Fitting a minibinder to a GntR family transcriptional regulator

An exposed protein surface that mixes oily and charged side chains poses a chemical problem: a binder must cover the nonpolar parts without stranding polar groups away from water. The target here was such a protein, a GntR family transcriptional regulator from Nosocomiicoccus, or possibly one domain of it, and the site spanned both helices and loops. All structures and binding effects described here were inferred by computation, not observed in experiments.

Target sequence: MFDLRFSKDTPIYEQLIDHIKEMIIKQVLLPDEKMPSVRALAGQLTISPNTIQKAYGELEQQGYIYSIPGKGSYVQEMADDTQNNQYIKELYGSFNRVVLELLHMNETKEDIKRAVDRCEV

Starting binder: SRRRRRRYISRLYKVDAKRAAEQGEPVLSQPEWVARSREHGDPAYLIHLAMAEAADEDDEDDEDDEDD

The predicted pose of the binder on its target:
Amino acid sequence: MFDLRFSKDTPIYEQLIDHIKEMIIKQVLLPDEKMPSVRALAGQLTISPNTIQKAYGELEQQGYIYSIPGKGSYVQEMADDTQNNQYIKELYGSFNRVVLELLHMNETKEDIKRAVDRCEV
Amino acid sequence: SRRRRRRYISRLYKVDAKRAAEQGEPVLSQPEWVARSREHGDPAYLIHLAMAEAADEDDEDDEDDEDD
């Protein structure tokens, strides 16, 4: 699940945001942990610092991280209702897009429902 | 430091190993999982390496003796 590589079809900063969101929501990144500096993360991912800065800005705007002047960025503790609802809405958006593509490929709704039934938590 | 790196990587590995076990997939040992993640350049793995490296805050002494 955490082994997805960056795709060439989607802007890298969007993929980075999605990975960080997933890790925060799944509690792999814990509230109030320090995020890597822009420079350190750019070096590890071999991605321009501007791309990291843009991703961090978007994450902060959406409330996933917060900044302390002179200290850096930190993982934001999530409010249960509001941000969970937004993330769930985004997930259903992506789900609908995939389902429509399967239907266009002549998969039946029954097969798609069966696939959902096979998912385990 | 090496101790912080181990902590972050172990936490990520435990989450993924639990997922693999629950889904009936092969559960790799942590060394095998790390080797695969490094070879593939998995973003979650690389982000955690950066967190361990960036946890070099000026107000912490990172003089731990590592015998491993």
């Amino acid at each position: 699940m955490f082994d997805l590589r960056f795709s060439k079809d989607t802007p890298i900063y969007e993929q980075l945001i999605d990975h960080i969101k997933e890790m925060i929501i799944k509690q792999v990144l814990l509230p109030d942990e320090k995020m890597p500096s822009v420079r350190a993360l750019a070096g590890q991912l071999t991605i321009s610092p501007n791309t990291i800065q843009k991703a961090y800005g978007e994450l902060e705007q959406q409330g996933y991280i917060y900044s302390i002047p002179g200290k850096g960025s930190y993982v934001q503790e999530m409010a249960d209702d509001t941000q969970n609802n937004q993330y769930i809405k985004e997930l259903y958006g992506s789900f609908n897009r995939v389902v429509l593509e399967l239907l266009h490929m002549n998969e039946t709704k029954e097969d798609i429902k069966r696939a959902v039934d096979r998912c385990e938590v | 430091s090496r101790r912080r790196r181990r902590r972050y990587i172990s936490r990520l590995y435990k989450v993924d190993a639990k997922r693999a076990a629950e889904q009936g997939e092969p559960v790799l040992s942590q060394p095998e999982w790390v080797a695969r993640s490094r070879e593939h350049g998995d973003p979650a793995y690389l982000i955690h390496l950066a967190m361990a490296e960036a946890a070099d805050e000026d107000d912490e002494d990172d003089e731990d003796d590592e015998d491993d």

The binder had 68 residues and met the target mainly through its first and third helices. A script chose the substitutions, and each trial was built on the best design so far and compared with it.

1. H40R+P43M made predicted binding stronger. In the binder's second helix, His40 had hydrogen-bonded to the target's Arg5, which Arg40 only grazed. In the third helix, Pro43 had rested on target Leu4, Arg5 and Phe6, whereas Met43 reached Phe6, Leu16 and His19 as the binder shifted position. A long, flexible nonpolar side chain plausibly suited that patch, but neither substitution could be credited alone. Both were carried forward.

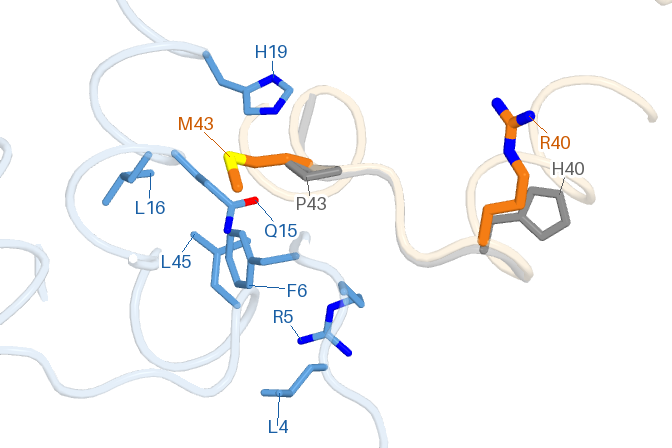
H40R+P43M near target Arg5, Phe6, Leu16 and His19, with old side chains in gray, new ones in orange and target residues in blue. Dashes in these pictures mark polar contacts in a single prediction; the text goes by what most predictions agree on, which may be fewer bonds.

2. M51Q ranked far lower and was discarded. Met51, in the binder's third helix, had lain against target Leu29, Glu33 and Pro36. With glutamine there, the model could not place the binder with confidence. The two side chains are similar in size, so the likely problem was a polar amide on a largely nonpolar patch.

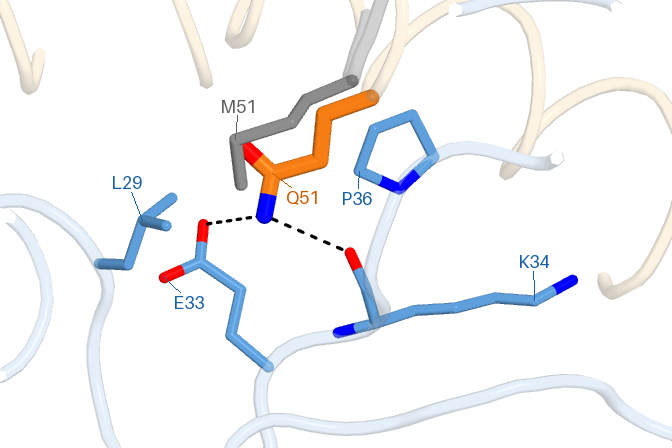
M51Q beside target Leu29, Glu33, Lys34 and Pro36.

3. With A44R, predicted binding was essentially unchanged. Ala44, in the binder's third helix, had just brushed target Met23, while arginine lay against both His19 and Met23. Elsewhere, binder Arg19 came near the like charge of target Lys26, which may have offset the extra packing. Alanine stayed.

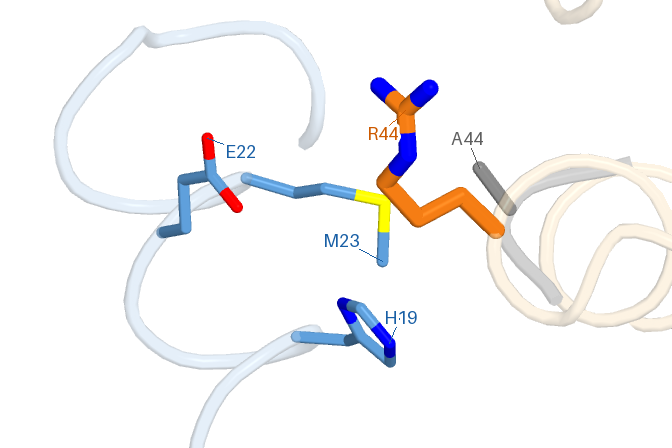
A44R with target His19, Glu22 and Met23.

4. A55D came out ahead in the prediction and was adopted. Neither alanine nor aspartate held a steady contact with the target from this loop position just past the third helix. The binder did shift, bringing its Tyr8 onto target Met23, Val28 and Leu29. The effect may have been indirect, since local contacts did not explain it.

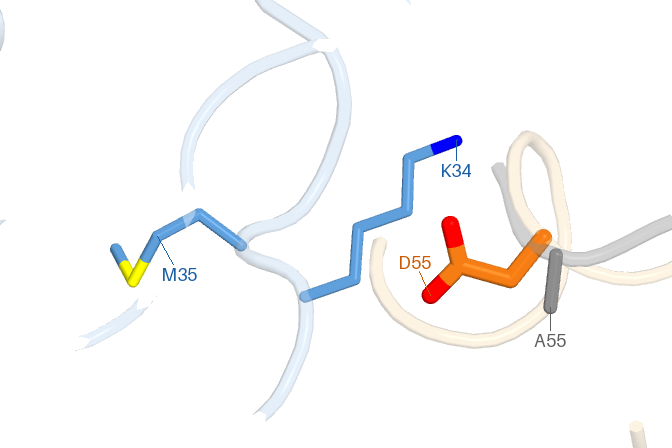
A55D, shown with target Lys34 and Met35.

5. R40E left the ranking about where it was and was not kept. Binder Arg40 now lay against target Arg5, positive charge beside positive charge. Glutamate removed that pairing but scarcely touched Arg5, and binder Tyr8 lost its new packing. Reversing a charge brought no evident benefit here, perhaps because no salt bridge formed.

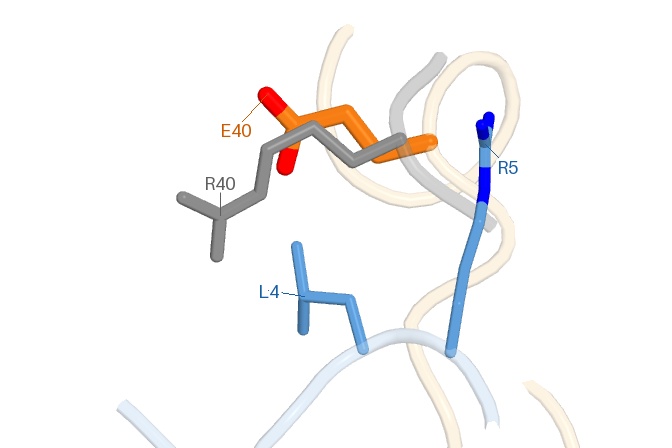
R40E next to target Leu4 and Arg5.

6. M51V was less likely to bind, by the model. Binder Met51 had spanned target Leu29 and Pro36, but valine reached only Pro36. Valine is also short and branched near the backbone, which helices tolerate less well. Together with the glutamine result, this suggested that the position needed both length and nonpolar character. Methionine was retained.

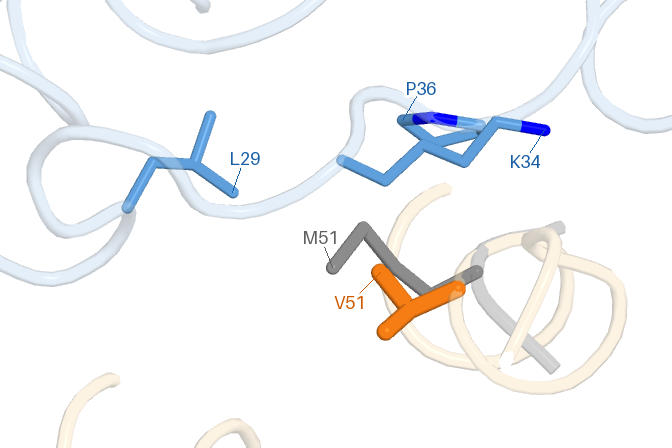
M51V facing target Leu29, Lys34 and Pro36.

7. E22A made no appreciable difference to predicted binding. Glu22, in the binder's first helix, had touched Glu120 near the target's C-terminus, and alanine made no lasting contact. That meeting of two acidic residues, outside the main site, apparently mattered little. Glutamate remained.

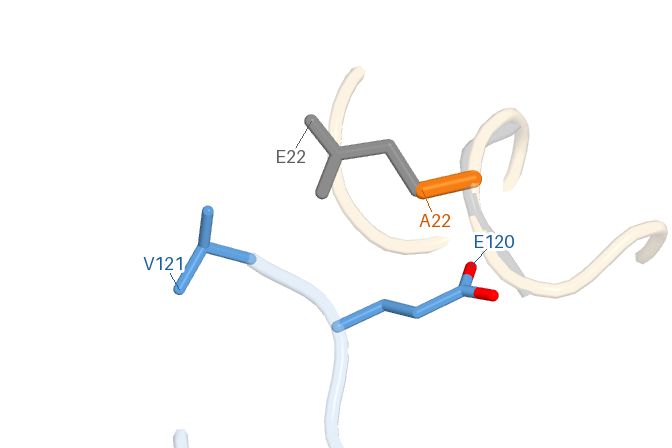
E22A with target Glu120 and Val121.

8. E22I+D42F ranked lower, and the pair was dropped. Binder Ile22 still touched target Glu120. In the loop before the binder's third helix, Asp42 had packed against target Leu4, whereas Phe42 met Asp3 instead. Binder Asp16 and Trp33 also lost Leu4. The bulky ring may have displaced the target's N-terminal segment, though the two substitutions were not tested separately.

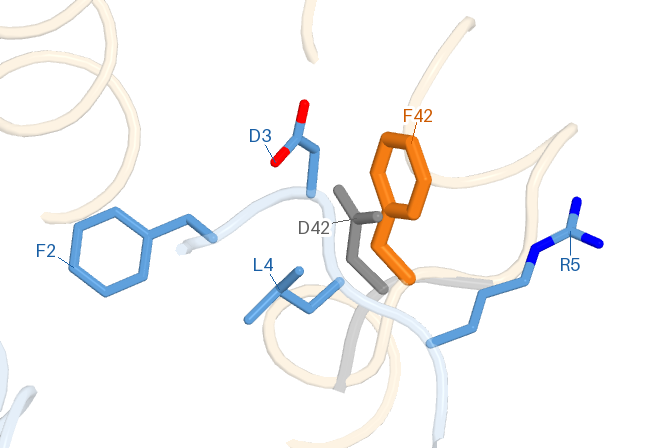
D42F beside target Phe2, Asp3, Leu4 and Arg5.

9. With H48A, predicted binding was much stronger, and this became the best design so far. His48, in the binder's third helix, had touched target Met23, Val28 and Leu29 in the starting design but by now had no steady partner. Alanine only grazed Met23. Meanwhile, binder Tyr8 left Met23 and Val28 and hydrogen-bonded to target Glu33, and binder Val15 gained target Lys26. Removing a bulky, polar ring from beside a nonpolar surface probably let the neighboring residues settle better.

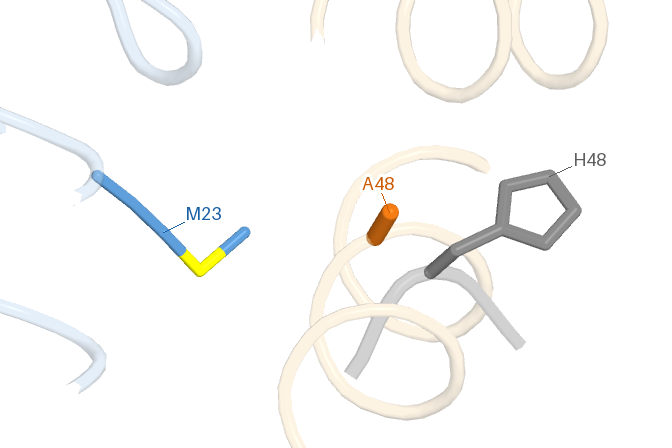
H48A opposite target Met23.

10. L46N came out level in the prediction and was not adopted. Leu46, in the binder's third helix, had rested on target Gln44 and Leu45, while asparagine hydrogen-bonded to Gln44. This part of the interface seemed to accept either nonpolar packing or a polar partner.

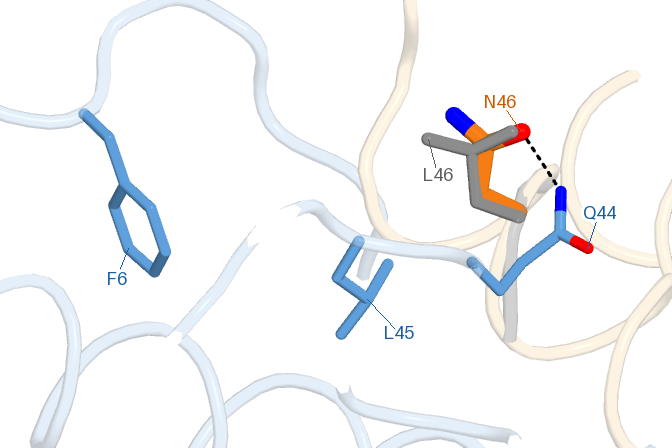
L46N with target Phe6, Gln44 and Leu45.

11. D42P+A54P gave weaker predicted binding. Binder Asp42 had lain against target Leu4 and Arg5, which proline barely reached. At the end of the third helix, Ala54 had touched target Lys34, and Pro54 lost that contact. Proline restricts the backbone and lacks the amide hydrogen used in helices, so either substitution could have done harm. Neither was kept.

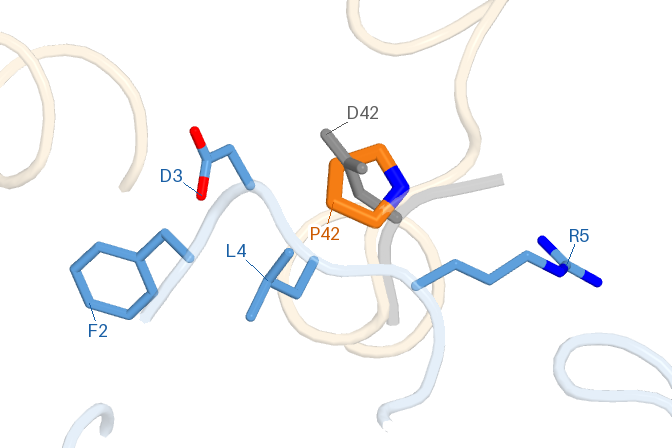
D42P near target Phe2, Asp3, Leu4 and Arg5.

12. D16E ranked about the same, so aspartate stayed. Asp16, in the binder's first helix, had touched target Leu4, but the longer glutamate found no steady partner. Binder Arg19 gained a salt bridge to target Glu22 while also nearing target Lys26, so gains and losses may have balanced.

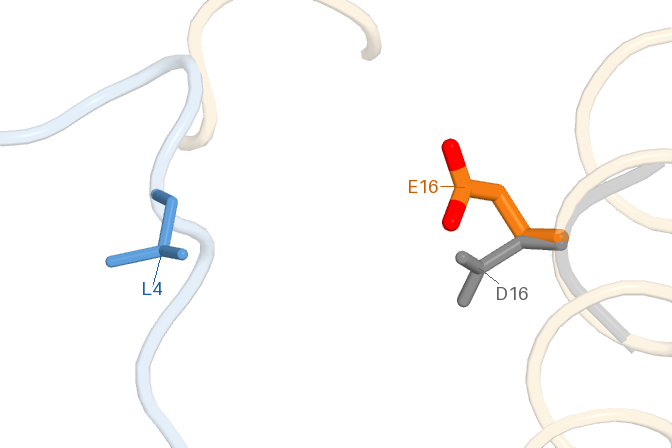
D16E, shown with target Leu4.

13. D16M likewise left predicted binding little changed and was set aside. Although nonpolar, binder Met16 did not take over aspartate's contact with target Leu4, and a backbone hydrogen bond between binder Met43 and Leu4 disappeared. Since both a charged and an oily replacement were tolerated, position 16 appeared to contribute little.

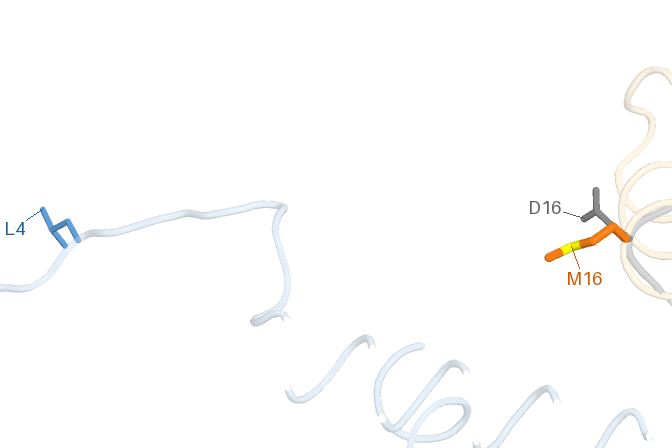
D16M, shown with target Leu4.

14. L49I was about as likely to bind, by the model. Leu49, in the binder's third helix, had skimmed target Gln44, and isoleucine packed against it more fully. Rearranging a nonpolar side chain beside this polar residue apparently offered little, and leucine remained.

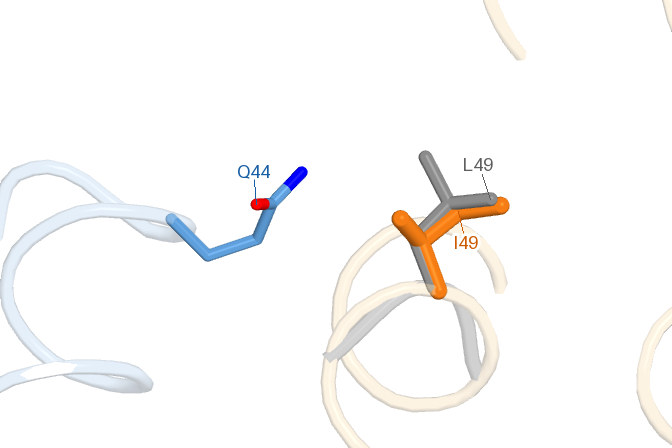
L49I next to target Gln44.

15. L12W+A54L came out far behind in the prediction and was rejected. Leu12, in the binder's first helix, had fitted among target Phe2, Leu4 and Val28. Tryptophan lost Phe2 and extended to target Glu22 and Met23. Binder Leu54 kept alanine's contact with target Lys34 and added Pro36. Both side chains touched more of the target, but their bulk may have spoiled the overall fit, as binder Asp16 and Trp33 lost Leu4. Which was responsible remained unresolved.

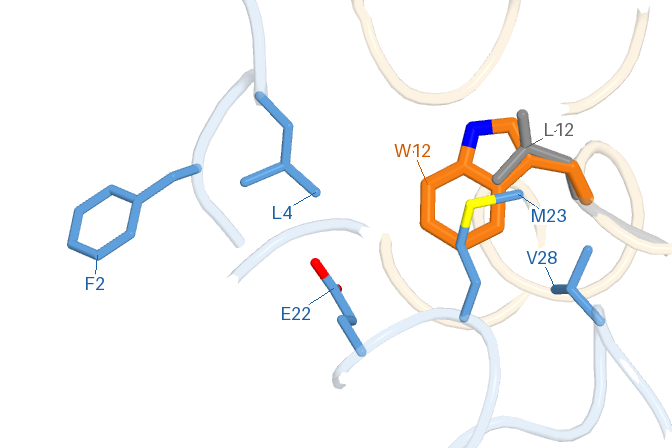
L12W among target Phe2, Leu4, Glu22, Met23 and Val28.

16. For D42N+L49F, predicted binding was weaker, and neither substitution was retained. Binder Asn42 hydrogen-bonded to the backbone of target Phe2 in place of aspartate's packing on Leu4 and Arg5. Binder Phe49, like leucine, hardly touched target Gln44, and binder Ile47 lost target Leu45. Every pair that replaced Asp42 had ranked lower, which hinted at a role for it without isolating one.

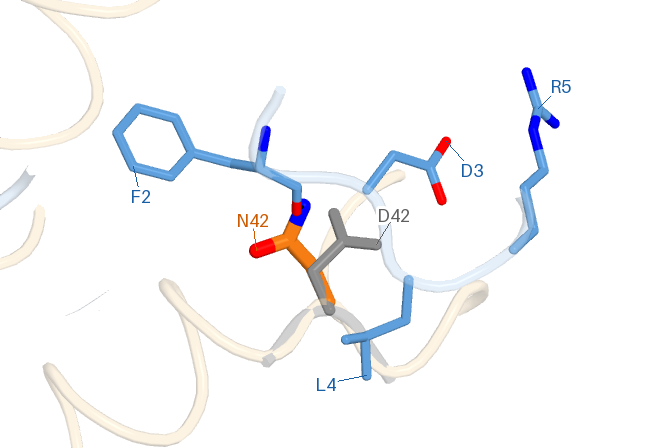
D42N beside target Phe2, Asp3, Leu4 and Arg5.

17. R19E produced no real change in rank. Arg19, in the binder's first helix, had only brushed target Phe2. Glutamate formed a salt bridge with target Lys26 but also approached the negative charge of target Glu22. With opposite charges so close together on the target, attraction and repulsion probably canceled. Arginine stayed.

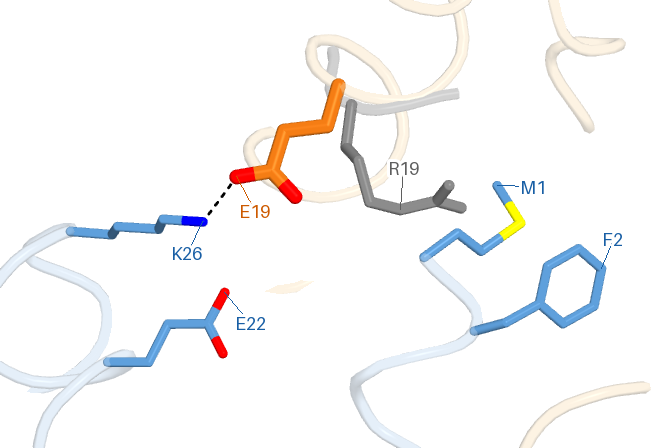
R19E with target Phe2, Glu22 and Lys26.

18. R11F+M43V was much less likely to bind, by the model, and was discarded. Arg11, in the binder's first helix, had hydrogen-bonded to the backbone of target Val28, packed on Val28 and Leu30, and formed a salt bridge with Glu33. Phenylalanine lay against Lys26, Gln27 and Val28 but could supply neither polar interaction. Binder Val43 kept target Phe6 and His19 and touched Arg5, yet lost methionine's reach to Gln15 and Leu16 and the backbone hydrogen bond with Leu4. Either set of losses could have explained the drop.

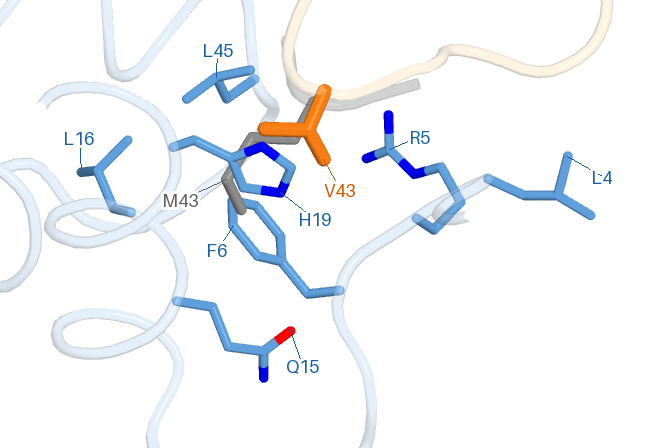
M43V near target Leu4, Arg5, Phe6, Gln15, Leu16 and His19.

19. Y8E made predicted binding much weaker, so tyrosine was kept. Tyr8, in the binder's first helix, had packed against target Leu29 and Glu33 and hydrogen-bonded to Glu33. Glutamate gave up these contacts and put a negative charge beside that acidic residue. Lost packing and charge repulsion probably both contributed.

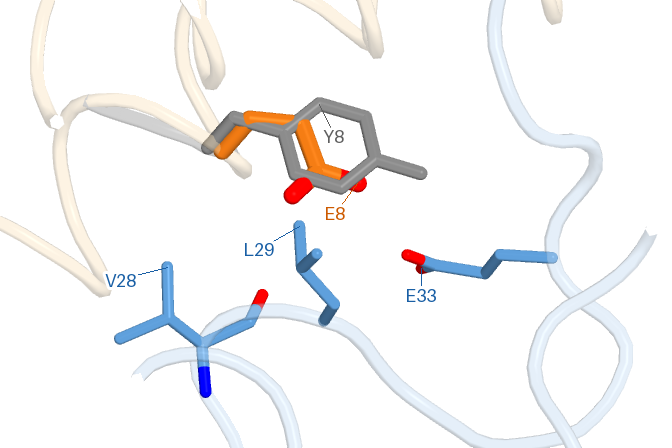
Y8E facing target Val28, Leu29 and Glu33.

The best design overall was the one from trial 9, carrying H40R+P43M+H48A+A55D. It ranked far above the starting binder, and its interface was predicted with confidence.

Final binder: SRRRRRRYISRLYKVDAKRAAEQGEPVLSQPEWVARSRERGDMAYLIALAMAEADDEDDEDDEDDEDD

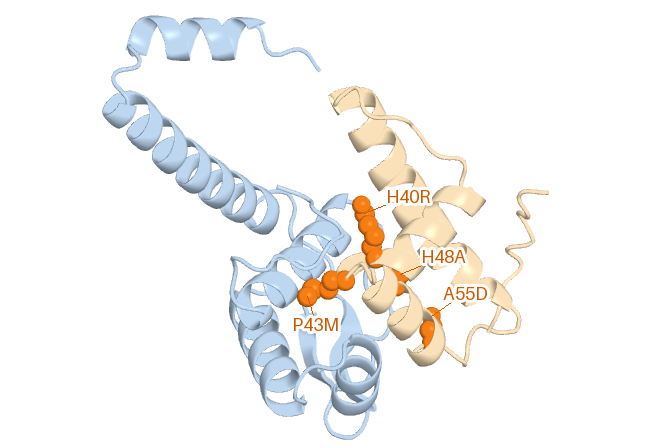
The final complex, with the target in pale blue, the binder in pale orange and side chains that differ from the start as orange spheres.

Against this target, the predictions favored a long nonpolar side chain at binder position 51, where methionine covered target Leu29 and Lys34 through Pro36, and a small one at position 48, near target Met23. At position 8 they favored tyrosine, which offered a ring to target Leu29 and a hydrogen bond to Glu33. Aspartate was preferred to alanine at position 55, for reasons that remained unclear.

Evidence from paired substitutions was less direct, but it favored keeping binder Arg11 for target Glu33 and the Val28 backbone, Leu12 for Phe2, Leu4 and Val28, and Met43 for Phe6, Leu16 and His19, along with Asp42 and Ala54. Binder Val15, Ile47 and Ala50 added nonpolar packing but were never varied. Positions 16, 19, 22, 40, 44, 46 and 49 tolerated the single substitutions tried, with no predicted gain.

The predictions argued against a polar or short side chain at binder position 51, histidine at 48 and an acid at 8 facing target Glu33. More tentatively, they disfavored extra bulk or proline at positions 42 and 54, and a large ring at 11 or 12.